The target was a putative 3-methyladenine DNA glycosylase from Bacillales.

Target sequence: MRLEGAFYERDTAAVARELLGCTLVRRTEQGEIRVRLTETEAYKGAEDPASHAHRGVTPRNQLMFGACGVLYVYFIYGMHYCLNIVAHEPGAVGAVLLRGAAPLEGEALIRANRPGVPDKALLNGPGKLAKGLGIGIEWNGRDLLTDGELWVERDPAAPALPWEATPRIGISKGQELLWRFTPKKPG

Starting minibinder: QNLTADEKESYLMDAAMIVDNDLGESPKLEEYYKTIYRLIYEGYAKEIYEKVKAMSDDELKAYLEKNA

Co-folded model of the target and the binder:
């Protein structure tokens, strides 16, 4: 089932945790790509020194302050785009960074976008995920609640994933905030 | 150190994210990215990442400019 607005209009960290195990769907002219999200991070507002939104709104980060369920895409010079989903309680600010996924369907399409990489390295980083799905800056601002080419689904038959919370990666501040989420190993 | 190519790429991405987050409003951002990529690629990636992670904004700026 496609995730609805009420799912995203909640605490950013809660949304980040619950996105683990959800399916990100990318429809292309060549077929659908489906990946299971395996690593997410929450970024909030003024209280979060690692967030783009820490010092308030800018032209780049303005989507973080707006409607939930909207994709926020930015470029890290030299290599890659980072995909974020806007999620926060009403009147707040925040987004979930998608850091990793596992392929479910459309692996041949993913490999066409990521030629020559081993299976384990295919989608295990935020830039790799964006490139594997063929998503760049032109996707910034897309509404995942209604878009015909990009959305998130939750499989009602899939069990809830146990999760771990750890410090976020690629930050120099706010490491006491345990807002990086990964599946806990079965056991 | 015996990092895999994947581990080194991960450190490159993570260090670049720190530069973006801390110095992303700088008119010199492109030069900072080039410098951190070179430092990570040419040096011990984990040690450089951990050093950069521990720096304040001003320390990071000075470090990248010194190593430009």
């Amino acid at each position: 089932m496609r995730l609805e607005g009420a799912f995203y209009e909640r605490d950013t960290a809660a949304v980040a945790r619950e996105l683990l195990g959800c399916t990100l769907v990318r429809r292309t002219e060549q077929g659908e790509i489906r990946v299971r999200l395996t690593e997410t991070e929450a970024y909030k507002g003024a209280e979060d020194p690692a967030s783009h939104a820490h010092r308030g709104v800018t032209p780049r980060n303005q989507l973080m302050f707006g409607a939930c369920g909207v994709l926020y895409v930015y470029f890290i010079y030299g290599m890659h785009y980072c995909l974020n989903i806007v999620a926060h309680e009403p009147g707040a600010v925040g987004a979930v960074l998608l850091r990793g996924a596992a392929p479910l369907e459309g692996e041949a399409l993913i490999r066409a976008n990521r030629p020559g990489v081993p299976d384990k390295a295919l989608l295990n980083g935020p830039g790799k995920l964006a490139k594997g799905l063929g998503i760049g800056i032109e996707w910034n601002g897309r509404d995942l609640l209604t878009d015909g080419e990009l959305w998130v689904e939750r499989d009602p038959a899939a069990p809830a994933l146990p999760w771990e919370a750890t410090p976020r990666i690629g930050i120099s501040k706010g490491q006491e905030l345990l807002w990086r989420f990964t599946p806990k190993k079965p056991g | 150190q015996n990092l895999t190519a994947d581990e080194k790429e991960s450190y490159l991405m993570d260090a670049a994210m720190i530069v973006d987050n801390d110095l992303g409003e700088s008119p010199k951002l492109e030069e900072y990215y080039k410098t951190i990529y070179r430092l990570i690629y040419e040096g011990y990636a984990k040690e450089i990442y951990e050093k950069v992670k521990a720096m304040s904004d001003d320390e990071l700026k000075a470090y990248l400019e010194k190593n430009a």

Every structure and outcome here was predicted, and none was measured.

The first round tried E25S in a binder loop, and the design ranked far worse. E25 had only grazed the target's T58, yet with serine the binder could not be placed reliably. Its negative charge may have mattered, but so faint a contact does not explain the result.

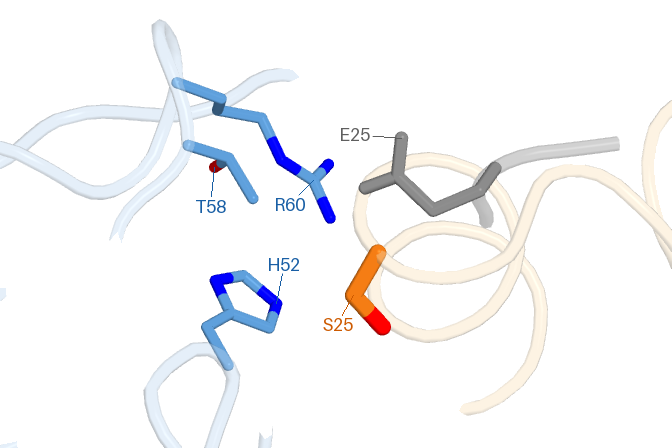
E25S laid onto the earlier design's pose near target H52, T58 and R60, with the old side chain gray, the new one orange and target residues blue. Only one of the repeated predictions is pictured each time, with dashes for its possible hydrogen bonds; the text goes by what most predictions agree on, which may be fewer bonds.

With Y33D, in the binder's second helix, the modelled interaction became much weaker. Y33 had rested against the target's Y77, and the variant found no convincing position. A short, charged aspartate was probably a poor substitute for a ring beside another ring.

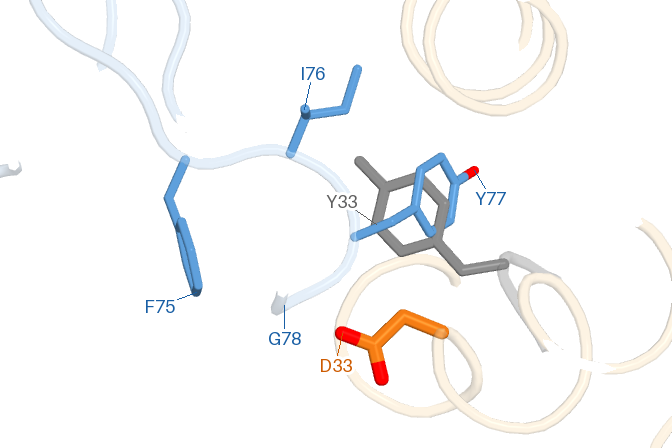
Y33D beside target F75, I76, Y77 and G78.

E9M, in the first helix, left the ranking about level. E9 had no regular partner, whereas methionine touched the target's M79. Other contacts appeared too, but the binder's D14 lost its salt bridge to R99 and its N21 left A50, so gains and losses may have cancelled.

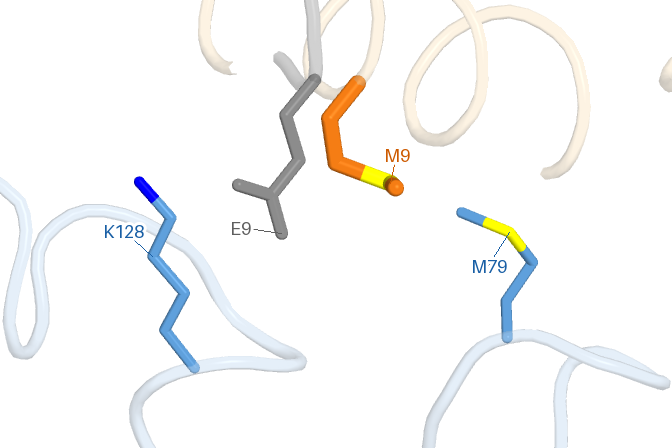
E9M near target M79 and K128.

Next came K34R, in the second helix, and the predicted effect was positive. Lysine had made no lasting contact, while arginine lay against the target's Y77, perhaps because its flat guanidinium group suits an aromatic ring. This became the best design so far.

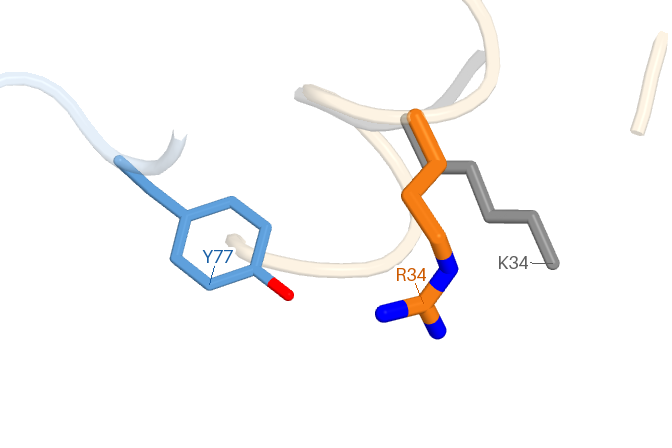
K34R with target Y77.

E30M, a turn earlier on that helix, ranked much worse. E30 had also leaned on the target's Y77, and methionine left the complex without a dependable arrangement. A greasier side chain was apparently no replacement for glutamate, though the packing alone does not say why.

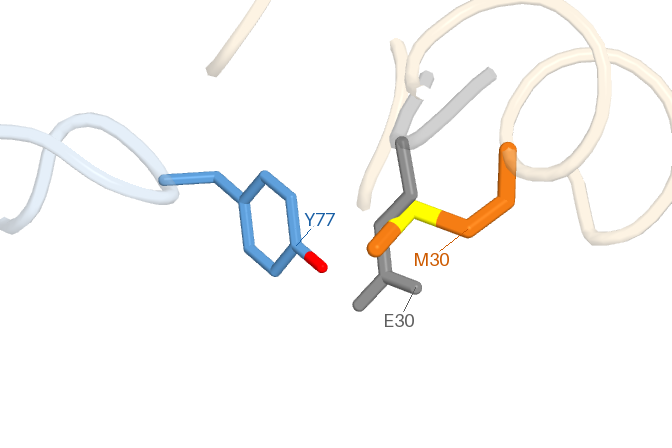
E30M laid onto the earlier design's pose, beside target Y77.

The following round combined L3E+A16L+N21Q+E25D, and the modelled interaction grew stronger. In the first helix, A16 had just brushed the target's I76, whereas leucine packed against both I76 and Y77. Glutamine at 21 gave up asparagine's hydrogen bond to the target's A50 backbone for glancing contacts. Loop positions 3 and 25 had no steady partner before or after. Elsewhere, the binder's M13 gained P126, and its Y37 lost a hydrogen bond to Y77's backbone.

Leucine's added hydrophobic contact was a plausible benefit, but no swap was tested alone. All four were carried forward.

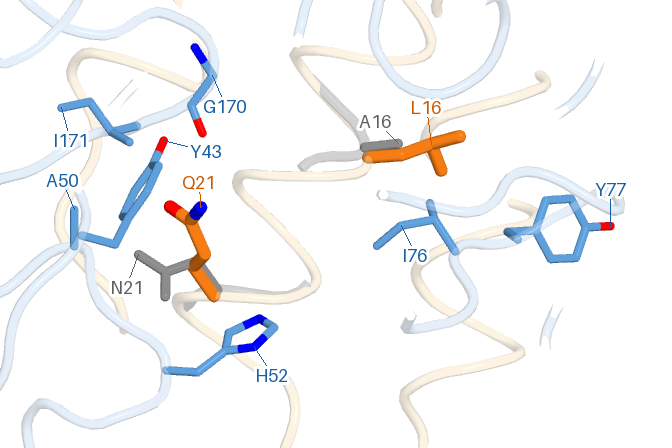
N21Q and A16L among target Y43, A50, H52, I76, Y77, G170 and I171.

For D6F+S10Y+D20H+R34D, the predicted effect was strongly negative. In the binder's first helix, D6 had formed a salt bridge with K128, S10 had hydrogen-bonded to that lysine, and D20 had engaged H52, R60 and I76. R34 had lain on Y77. The variant had no trustworthy placement. Removing acids that faced positive charges may have hurt, but the blame could not be divided.

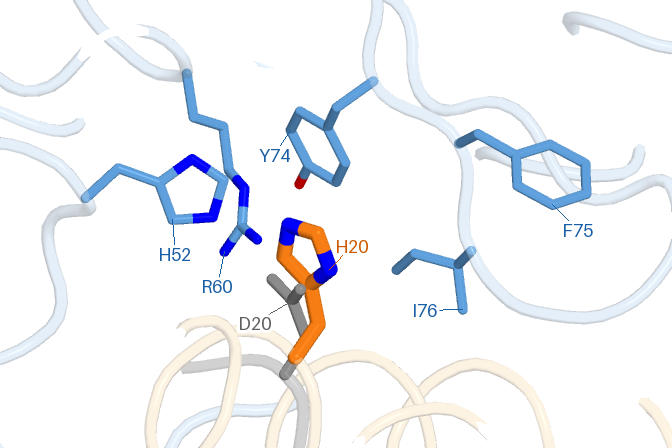
D20H near target H52, R60, Y74, F75 and I76.

Y33W ranked better. Where tyrosine had packed only against the target's Y77, tryptophan reached F75 and I76 as well. The broader ring probably covered more of this hydrophobic loop and strand, and the swap joined the best design so far.

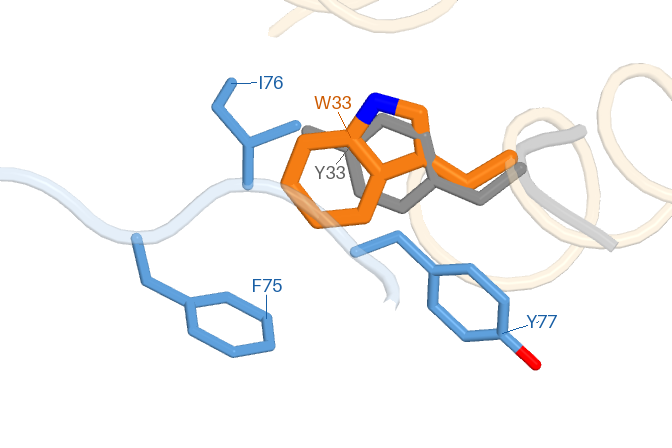
Y33W against target F75, I76 and Y77.

At the same position, W33L weakened the modelled interaction. Leucine held the target's I76 and Y77 but missed F75. The binder's M13 and D20 also slipped off I76, and its E30 off Y77, despite new contacts with K128 and G127. Taken with aspartate and tyrosine, this suggested a preference for a large aromatic side chain, so tryptophan stayed.

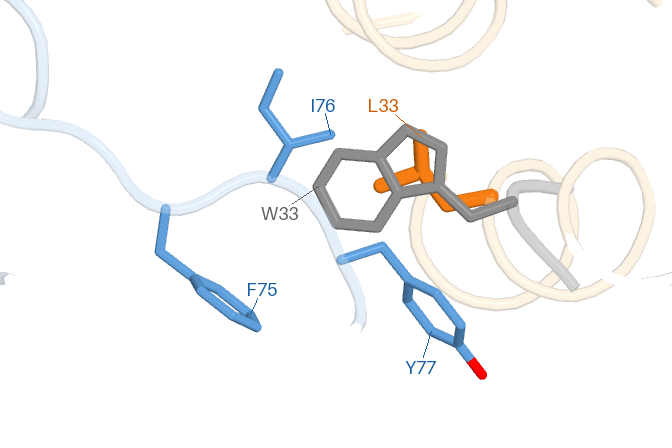
W33L beside target F75, I76 and Y77.

E9L ranked far worse. By now the binder's E9 formed a salt bridge with R114, which leucine could not make, and no reliable complex emerged. Methionine had been tolerated before that bridge appeared, so the difference might have reflected the changed surroundings or leucine's branched shape.

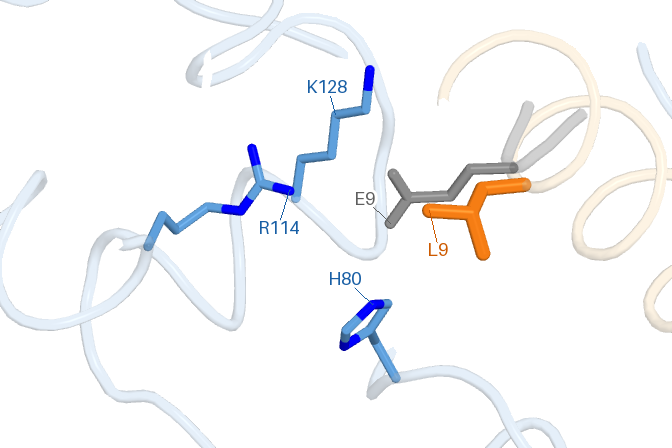
E9L near target H80, R114 and K128.

M55L, in a binder loop, had essentially no predicted effect. Both side chains merely skimmed the target's S172, so there was probably little to gain or lose. Methionine was retained.

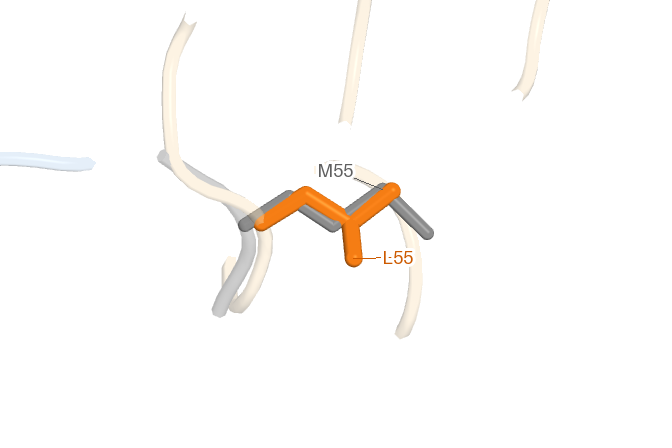
M55L, with no target residue close enough to draw.

With K53Q, in the third helix, the ranking hardly moved. Lysine had lightly touched the target's I171, S172 and Q175, and glutamine hydrogen-bonded to the I171 backbone. That bond seemed to add little, and the swap was not kept.

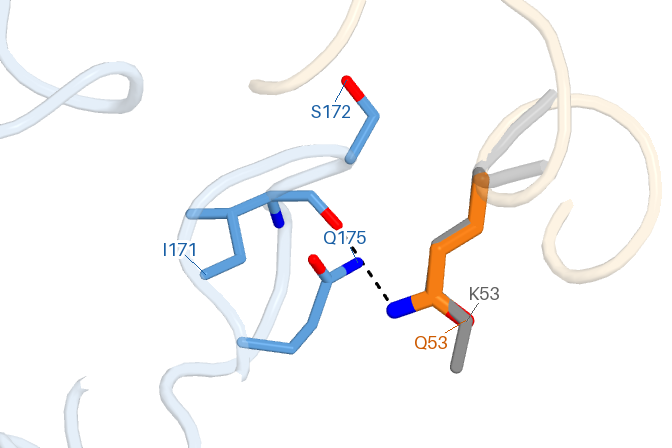
K53Q near target I171, S172 and Q175.

D14K reversed a charge in the first helix, and the modelled interaction stayed about as strong. Lysine kept aspartate's packing on the target's I169 and G170 but lost the salt bridge to R99. The binder's E9 also parted from R114, its M13 from P126 and its Y49 from G170. The contacts do not explain this tolerance, but they suggested that losing the R114 bridge was not the whole story for E9L. D14 remained.

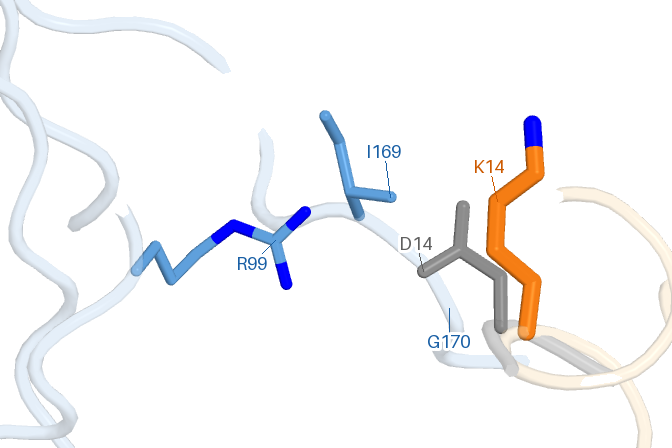
D14K with target R99, I169 and G170.

The predicted effect of D22A, also in the first helix, was neutral. Aspartate had hydrogen-bonded to the target's S172 and paired with K173, while alanine did neither. Such polar contacts may add little when water competes for them. The swap was set aside.

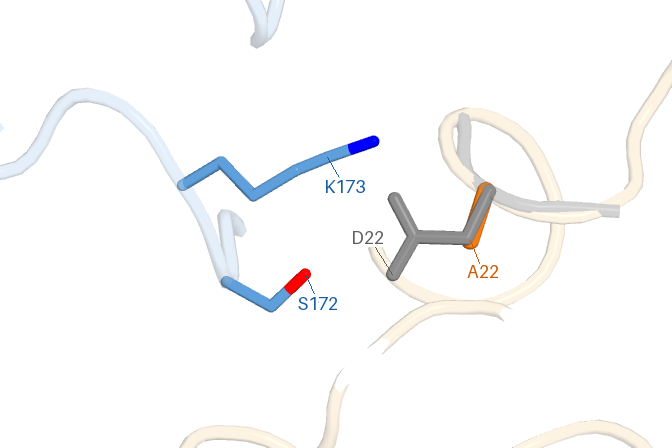
D22A near target S172 and K173.

D20S, on the same helix, ranked worse. Aspartate had supplied a hydrogen bond to the target's H52, a salt bridge to R60 and packing against I76. Serine scarcely reached R60 and I76, and the binder's M17 lost I76 too. The carboxylate seemed to matter here, consistent with the earlier combination containing D20H.

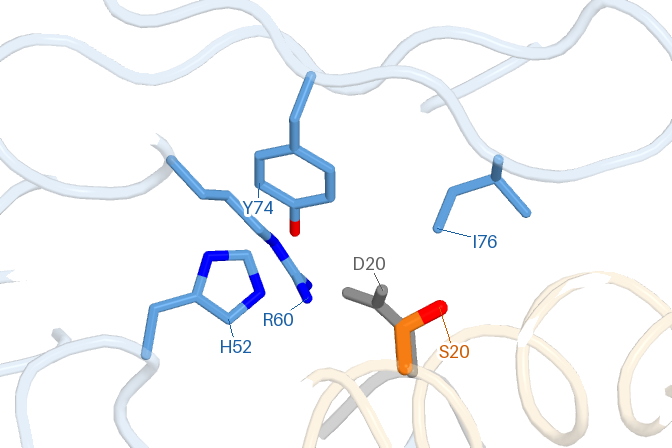
D20S near target H52, R60, Y74 and I76.

The best design overall carried L3E+A16L+N21Q+E25D+Y33W+K34R. It ranked far better than the start, with a confidently predicted interface in which the binder's Q21 hydrogen-bonded to the G170 backbone and its D25 formed a salt bridge with R55.

Final minibinder: QNETADEKESYLMDALMIVDQDLGDSPKLEEYWRTIYRLIYEGYAKEIYEKVKAMSDDELKAYLEKNA

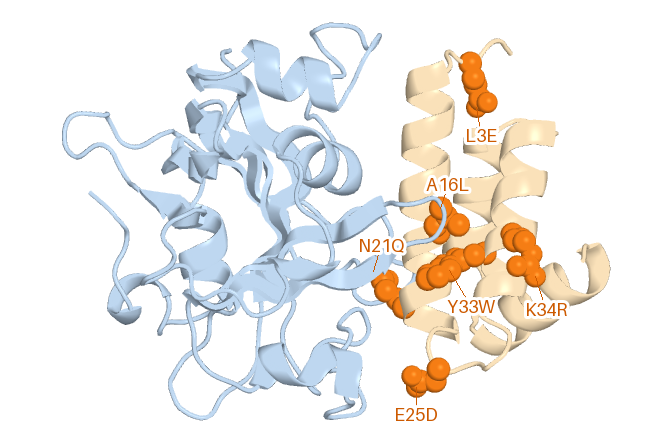
The final complex, with the target pale blue, the binder pale orange and side chains that differ from the start as orange spheres.

Above all, the predictions favored covering the target's F75, I76 and Y77. On the binder, that meant a large aromatic at 33, with tryptophan the best tried, and arginine at 34. M13, L16, M17 and Y37 also packed on this patch, though their separate contributions were not established.

Around it, the predictions favored aspartate at binder position 20, facing H52 and R60, glutamate at 30 beside Y77, and probably an acid at 25. Binder D6 and E9 paired with K128 and R114, on less clear evidence of need. Along the target's I169 to K173, the swaps at binder positions 14, 22, 53 and 55 made little difference, so a drawn salt bridge or hydrogen bond was no guarantee of value. The predictions argued against aspartate or leucine at 33, serine at 20 or 25, methionine at 30 and leucine at 9.